# Mutations in a minibinder against a bacterial oxidoreductase

The target was a bacterial deazaflavin-dependent oxidoreductase of the nitroreductase family.

Target sequence: MMHLSTTTSCRWYGALLVSLCLFGGAPAATTWAQTEKPVTKADLEQVANESNVEITTIGRKSGKPHTKPIWFVYDQGHLYLQAGREGKTDWYQNLKKDPQLTLKIATLTFTGKAQFIDEAKETERIHNLFKQKYLAARVAGAVGSSIGHGRAVEVVLPVQ

Starting binder sequence: SINPADYEGLTPEQAFAGIIVRMEREPYTDEDVDRAYEIIERAAKDDPEVNAELKDGVPQFLAQ

The two are predicted to dock like this:
């Protein structure tokens, strides 16, 4: 008999985790939030007004870390990024293969997972958050530049 | 190449917008990036906050 009796292991919380791991479609979407260090809302608010985040992604061919400074916005517990060049940037493409990422904002480091935002209205809302924070985004957006209309990404962090 | 003379007399916002559109449409060098910073700094010389905020768009463009 298995460690979990088939009748007793129908208990809900173990089966959910196993289902996410074993049905094999999207392991990256389901596996990290429970194991990362806690991030408080106060931590996020403390760094919300910083100009840049250093994003570290795993190179899709090399398997090695790649770090770049990019814009970010914080909104009500959520961190957002946007990728220009129709998403052809290295960091965005790296996340498509392996959504694990690290953000360094000022002295604080956060780990998490990319969640891609493809819905047009939510993308527009996120673009407007960038335009509220960055004069350069407002100006670039007014002339139709790609840095005003990037592909949106939410960074899912372990939240306390 | 980016020529600073093409941006004389522009507001900081106009200079930044022109630079970004140019860099999206045509090849540019590391020297052109240096010129982009100088053009924005010159146009925004009387407003350090606008200068900093618009210059911040250049590394974002490069990193995208």
């Amino acid at each position: 008999m298995m460690h979990l009796s088939t009748t007793t292991s129908c208990r809900w919380y173990g089966a959910l985790l196993v289902s996410l791991c074993l049905f094999g479609g999207a392991p990256a979407a389901t596996t990290w939030a429970q194991t990362e260090k806690p991030v408080t809302k106060a931590d996020l608010e403390q760094v919300a007004n910083e100009s840049n985040v250093e994003i570290t992604t795993i190179g899709r061919k090399s398997g090695k870390p790649h770090t770049k400074p990019i814009w970010f916005v914080y909104d009500q517990g959520h961190l957002y990024l946007q990728a220009g060049r129709e998403g052809k940037t290295d960091w965005y493409q790296n996340l498509k293969k392996d959504p694990q990422l690290t953000l360094k904002i000022a002295t604080l480091t956060f780990t998490g997972k990319a969640q891609f935002i493809d819905e047009a209205k939510e993308t527009e809302r996120i673009h407007n958050l960038f335009k509220q924070k960055y004069l350069a985004a407002r100006v670039a957006g007014a002339v139709g530049s790609s840095i005003g209309h990037g592909r949106a990404v939410e960074v899912v962090l372990p939240v306390q | 190449s980016i020529n600073p003379a093409d941006y004389e007399g522009l507001t900081p916002e106009q200079a930044f917008a022109g630079i970004i559109v140019r860099m999206e449409r045509e090849p540019y060098t590391d020297e052109d990036v240096d010129r982009a910073y100088e053009i924005i700094e010159r146009a925004a010389k009387d407003d350090p906050e606008v200068n900093a905020e618009l210059k911040d768009g250049v590394p974002q463009f490069l990193a995208q």

Every structure and every change in binding described here was a prediction, not a measurement.

Candidate 1. F16N+A17D+E24Y was strongly disfavored by the calculation against the starting design, and could not be placed reliably. In the binder's first helix, Phe16 had rested on target Ala136 and Val139, Ala17 had touched target Val143, and Glu24 had hydrogen-bonded to target Ser145 and Ser146. The mutations put polar groups against a nonpolar surface and removed the carboxylate that served the serines. Any of these could have contributed.

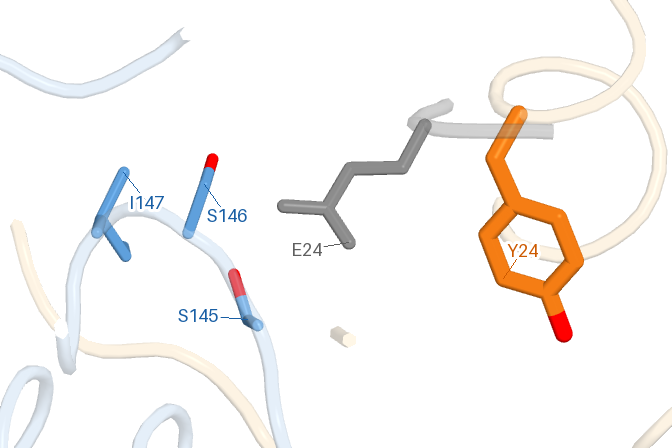
E24Y laid onto the earlier pose near target Ser145, Ser146 and Ile147, with the old side chain gray, the new one orange and target residues blue. Only one of the repeated predictions is pictured each time, with dashes for its possible hydrogen bonds; the discussion ignores those that don't recur across predictions.

Candidate 2. F16D alone, again in the starting design, brought a large predicted loss and an uncertain binding position. Target Ala136 and Val139 have hydrocarbon side chains that cannot compensate a charge removed from water, so a short carboxylate was probably a poor substitute for the ring.

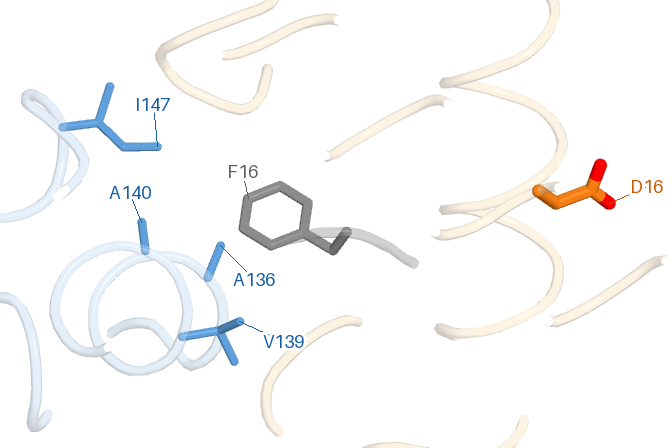
F16D laid onto the earlier pose beside target Ala136, Val139 and Ala140.

Candidate 3. V50T+E53Q ranked higher than the starting design and became the running best. Both positions lay in the binder's third helix, facing target Leu135. Thr50 only grazed the leucine that valine had pressed against, while Gln53 kept the glutamate's contact. Removing a charge beside a nonpolar residue may have helped, but neither mutation was tried alone.

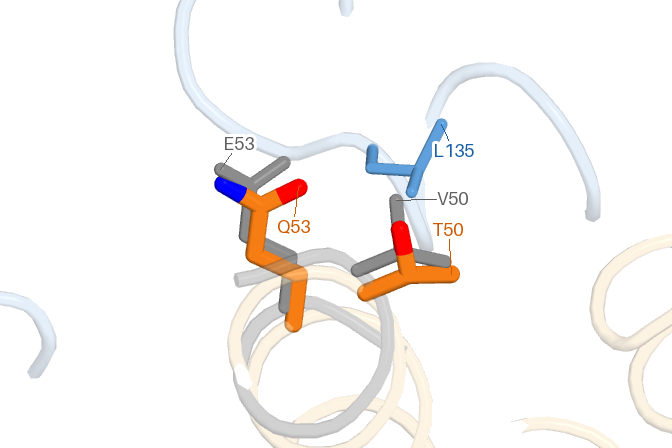
V50T+E53Q beside target Leu135.

Candidate 4. T50F ranked far below the running best, with no dependable model of the complex. Binder Thr50 had only brushed target Leu135. Since the similarly sized valine had also fitted there, the position probably lacked room for a ring, however well its chemistry might suit a leucine.

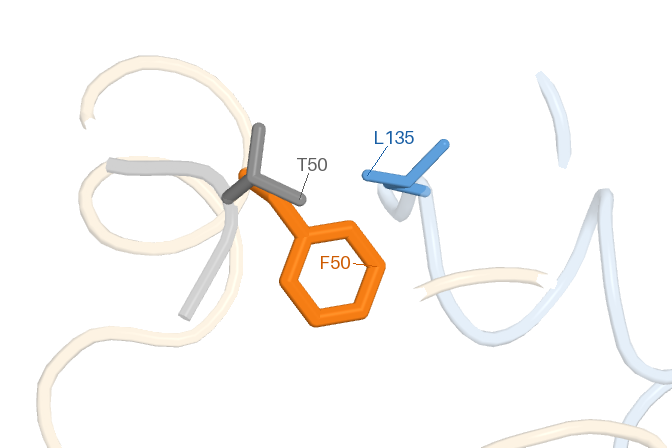
T50F laid onto the earlier pose next to target Leu135.

Candidate 5. I20A+F61Y+L62F was expected to hurt binding. In the binder, Ala20 gave up a light contact with target Ile147, and Phe62 lost the leucine's faint touch on target Arg85. Tyr61 still leaned on Ile147 but lacked the backbone hydrogen bond that Phe61 had made to Arg85. Binder Gln64 also came away from target Gly84 and Ile147. The binder's C-terminal end seemed to have loosened, though no single mutation could be blamed.

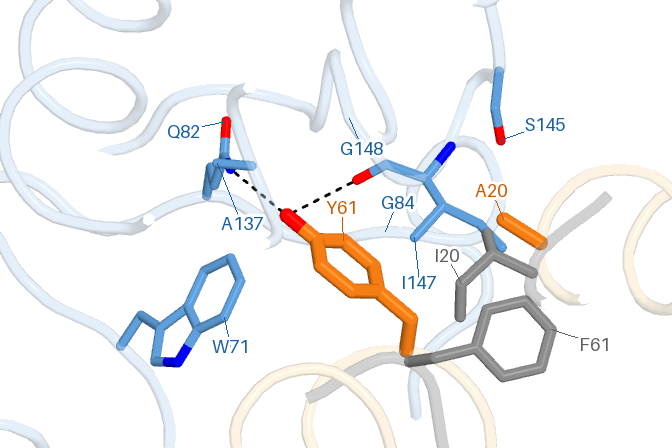
I20A+F61Y amid target Trp71, Gln82, Gly84, Ser145 and Ile147.

Candidate 6. D56M+Q64N ranked about level with the running best and was not kept. Binder Asp56 had hydrogen-bonded to target Ser51, Asn52 and Trp71, whereas methionine made only packing contacts, with target Ser51 and Tyr134. At the binder's terminus, Asn64 lost contact with target Ile147 but added hydrogen bonds to target Trp91 and the backbone of Gln82. Gains and losses may have cancelled.

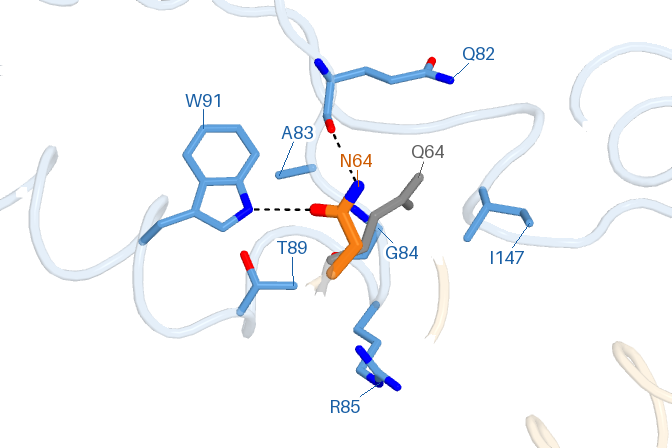
Q64N among target Gln82, Ala83, Gly84, Arg85, Thr89 and Trp91.

Candidate 7. For F16V+L62S the calculation gave a large loss and no trustworthy pose. Binder Leu62 had merely skimmed target Arg85, while Phe16 had covered target Ala136 and Val139. Valine is nonpolar but has less reach and a lower helix propensity than phenylalanine. That made it the likelier cause, although the serine could not be excluded.

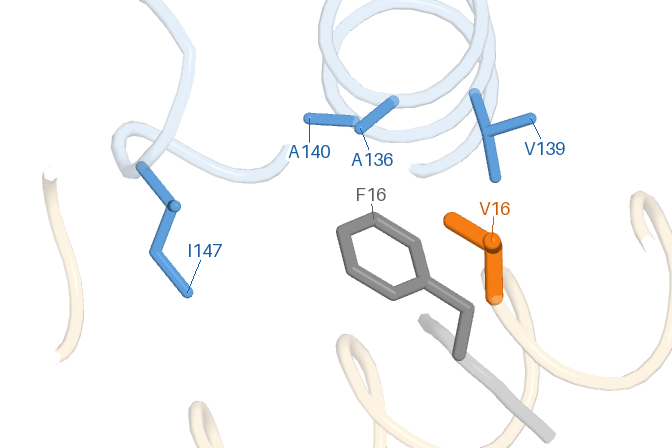
F16V near target Ala136, Val139 and Ala140.

Candidate 8. P59R was favored by the calculation and joined V50T+E53Q in the running best. Binder Pro59 had made no lasting contact, and arginine reached target Asn52 only lightly. The backbone of binder Ala63 gained a hydrogen bond to target Lys68, while that of Phe61 lost its bond to target Arg85. Proline cannot donate a helical hydrogen bond, so replacing it may have let the third helix settle better.

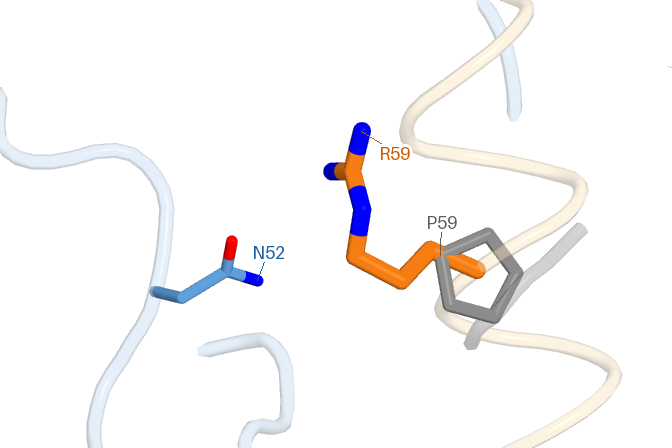
P59R near target Asn52.

Candidate 9. G57I+Q60V ranked much lower, and its placement on the target was unresolved. Binder Gly57 had sat just within reach of target Trp71, Ala136 and Ile147, where a bulky isoleucine may have collided. Valine also could not reproduce the hydrogen bond from binder Gln60 to the Trp71 backbone. Both new residues branch close to the main chain, which could have strained the helix.

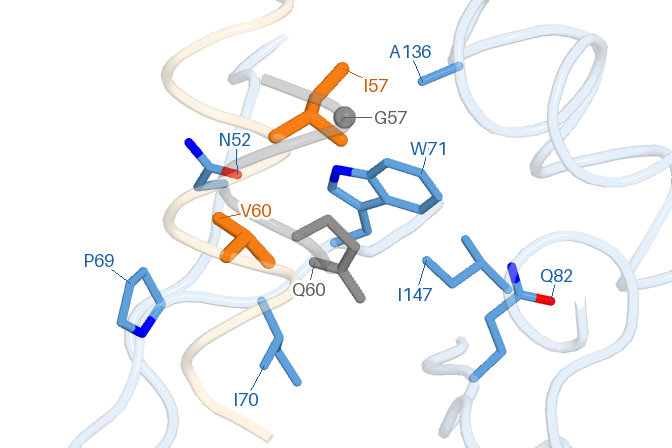
G57I+Q60V near target Ile70, Trp71, Ala136 and Ile147.

Candidate 10. E24I+Q60A+F61L was expected to hurt considerably. Binder Ile24 still touched target Ser145 but could not make the glutamate's hydrogen bonds to Ser145 and Ser146. Binder Ala60 touched target Trp71 without bonding to its backbone, and Leu61 offered target Ile147 a smaller side chain. The bond between binder Ala63 and target Lys68 also disappeared. Lost polar contacts and thinner packing were both plausible causes.

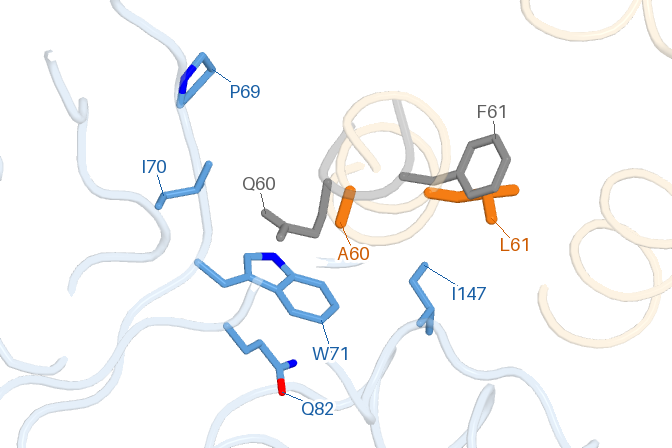
Q60A+F61L near target Ile70, Trp71 and Ile147.

Candidate 11. F16W produced a predicted loss. Tryptophan kept the contacts with target Ala136 and Val139 and extended to Ala140. Binder Gln53 also gained a hydrogen bond to the backbone of target Leu135, and binder Gln60 reached target Ile147. These added contacts did not explain the result, though the larger ring may have fitted awkwardly.

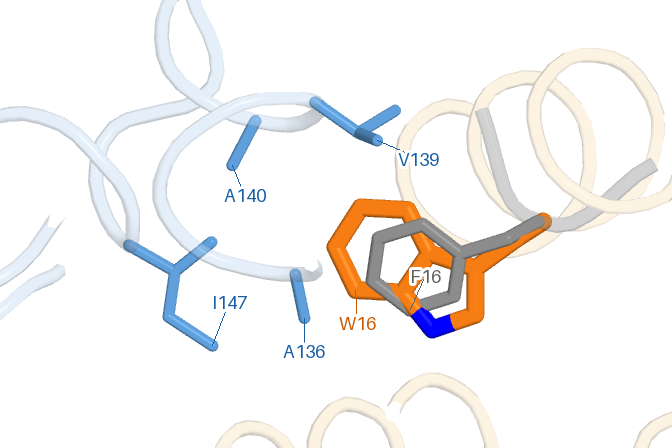
F16W against target Ala136, Val139 and Ala140.

Candidate 12. N3E+E41D+K55R gave a predicted gain and was carried forward as the running best. The positions lay in the binder's opening loop, second helix and third helix, respectively. None held a steady contact with the target before or after, so the interface offered no explanation. An effect on the binder's fold or overall charge was possible.

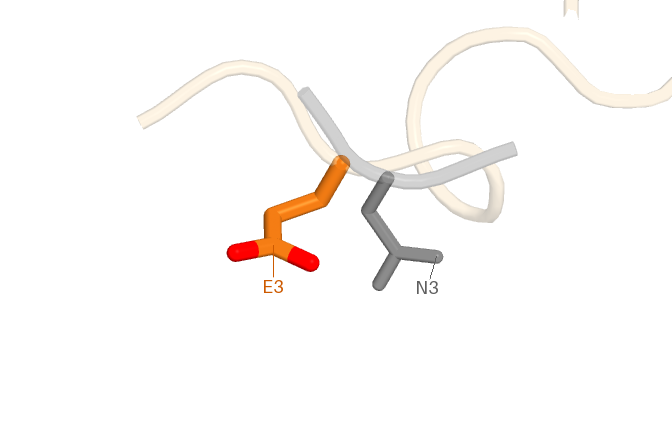
N3E, with no target residue close enough to be drawn.

Candidate 13. Q60M+Q64E left the ranking essentially unchanged and was set aside. Binder Met60 lay against target Ile70 and Trp71, giving up the Ile147 contact and the hydrogen bond to the Trp71 backbone. Binder Glu64 added hydrogen bonds with target Gly84 and Arg85. Elsewhere, binder Arg59 bonded to target Asn52, and binder Asp56 released target Ser51. The bond at position 60 thus appeared replaceable, at least with these accompanying changes.

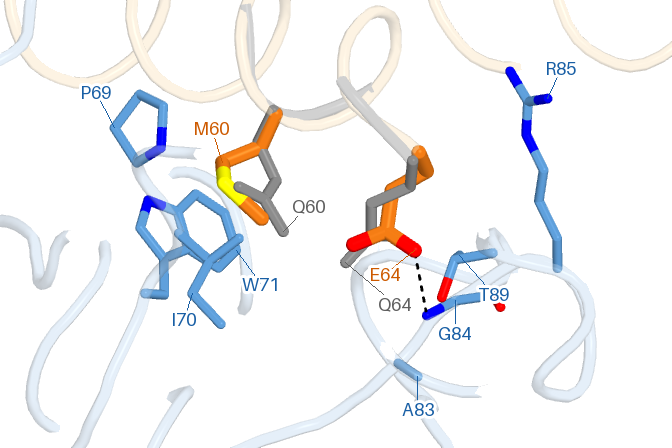
Q60M+Q64E near target Ile70, Trp71, Gly84, Arg85 and Thr89, with the old binder laid onto the new pose.

Candidate 14. E13I was neutral in the calculation and was not adopted. Isoleucine met target Val139 as the glutamate had, while binder Ala17 lost contact with target Val143 and binder Leu54 with target Ala136. Any benefit from the more nonpolar side chain may have been offset by these shifts.

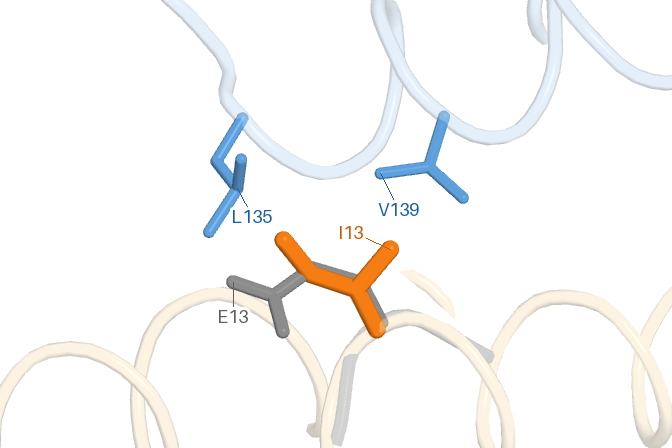
E13I beside target Leu135 and Val139.

Candidate 15. I20V+Q60E was expected neither to help nor to hurt, and the running best stood. Binder Val20 still grazed target Ser145 but no longer Ile147. Binder Glu60 kept a hydrogen bond to the backbone of target Trp71 and traded Ile147 for Ile70, so a charge seemed tolerable there. Binder Gln64 picked up target Arg85 and Ile147, while binder Ala63 lost its bond to target Lys68.

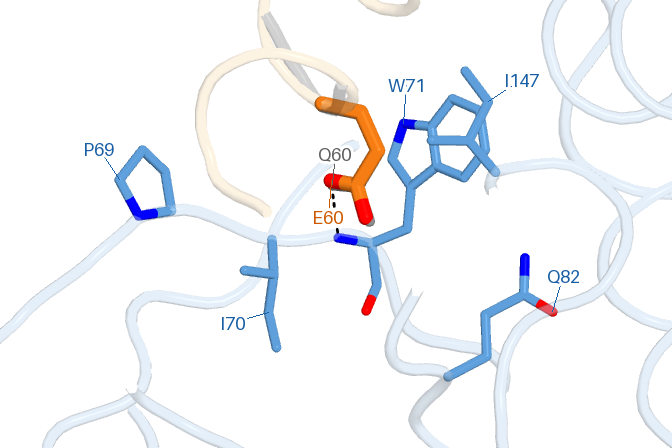
Q60E near target Ile70, Trp71 and Ile147.

Candidate 16. F16Y+A63W ranked alongside the running best without displacing it. Binder Tyr16 preserved the packing with target Ala136 and Val139 and added a hydrogen bond to the Ala136 backbone, suggesting that a phenylalanine-sized ring could carry a hydroxyl here. Binder Trp63 lay against target Lys68 in place of the earlier backbone bond. Binder Gln64 gained a backbone bond with target Gly84, and binder Asp56 lost its bond to target Ser51.

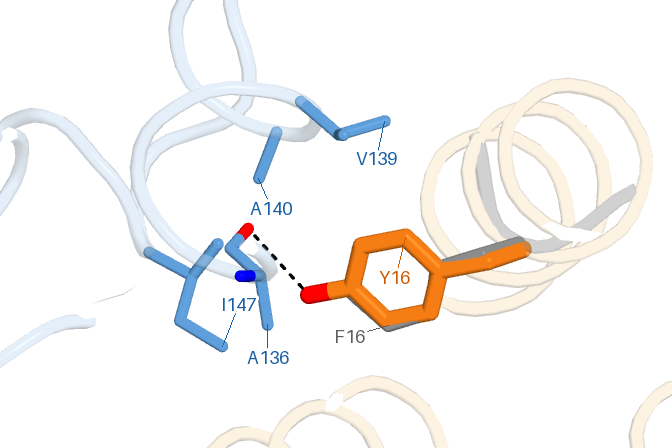
F16Y against target Ala136, Val139 and Ala140.

The best design overall was candidate 12, carrying N3E+E41D+V50T+E53Q+K55R+P59R. It ranked far above the starting design and had a confidently predicted interface, in which binder Arg59 hydrogen-bonded to the backbone of target Pro69.

Final binder sequence: SIEPADYEGLTPEQAFAGIIVRMEREPYTDEDVDRAYEIIDRAAKDDPETNAQLRDGVRQFLAQ

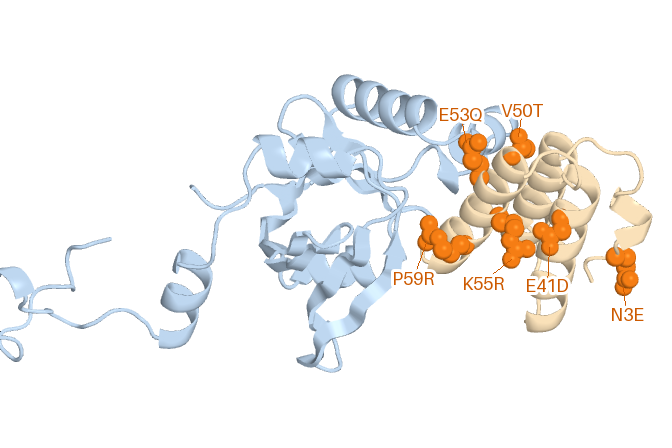
The whole final complex, with the target pale blue, the binder pale orange and side chains that differ from the start as orange spheres.

The predictions favored a binder that covered the target's nonpolar helical surface from Leu135 to Ile147. The clearest preference was for phenylalanine, or possibly tyrosine, at binder position 16, over target Ala136 and Val139. Tryptophan ranked lower there, and every candidate with a small residue ranked far lower. Binder Ala17 and Val21 covered target Val143, Gln53 and Leu54 covered Leu135, and Phe61 covered Ile147.

Hydrogen bonds bordered that surface: binder Glu24 to target Ser145 and Ser146, binder Asp56 to target Ser51, Asn52 and Trp71, and binder Gln60 to the Trp71 backbone. Both candidates that replaced Glu24 fell sharply, though each carried other mutations. Positions 56 and 64 accepted alternatives in combination, as did position 60 when its side chain stayed long.

The calculation also favored arginine over proline at binder position 59 and, as a pair, threonine at 50 with a neutral glutamine at 53. It argued against a charge at 16, a ring at 50 and, less certainly, bulk at 57. Extra contacts alone did not reliably bring a predicted gain.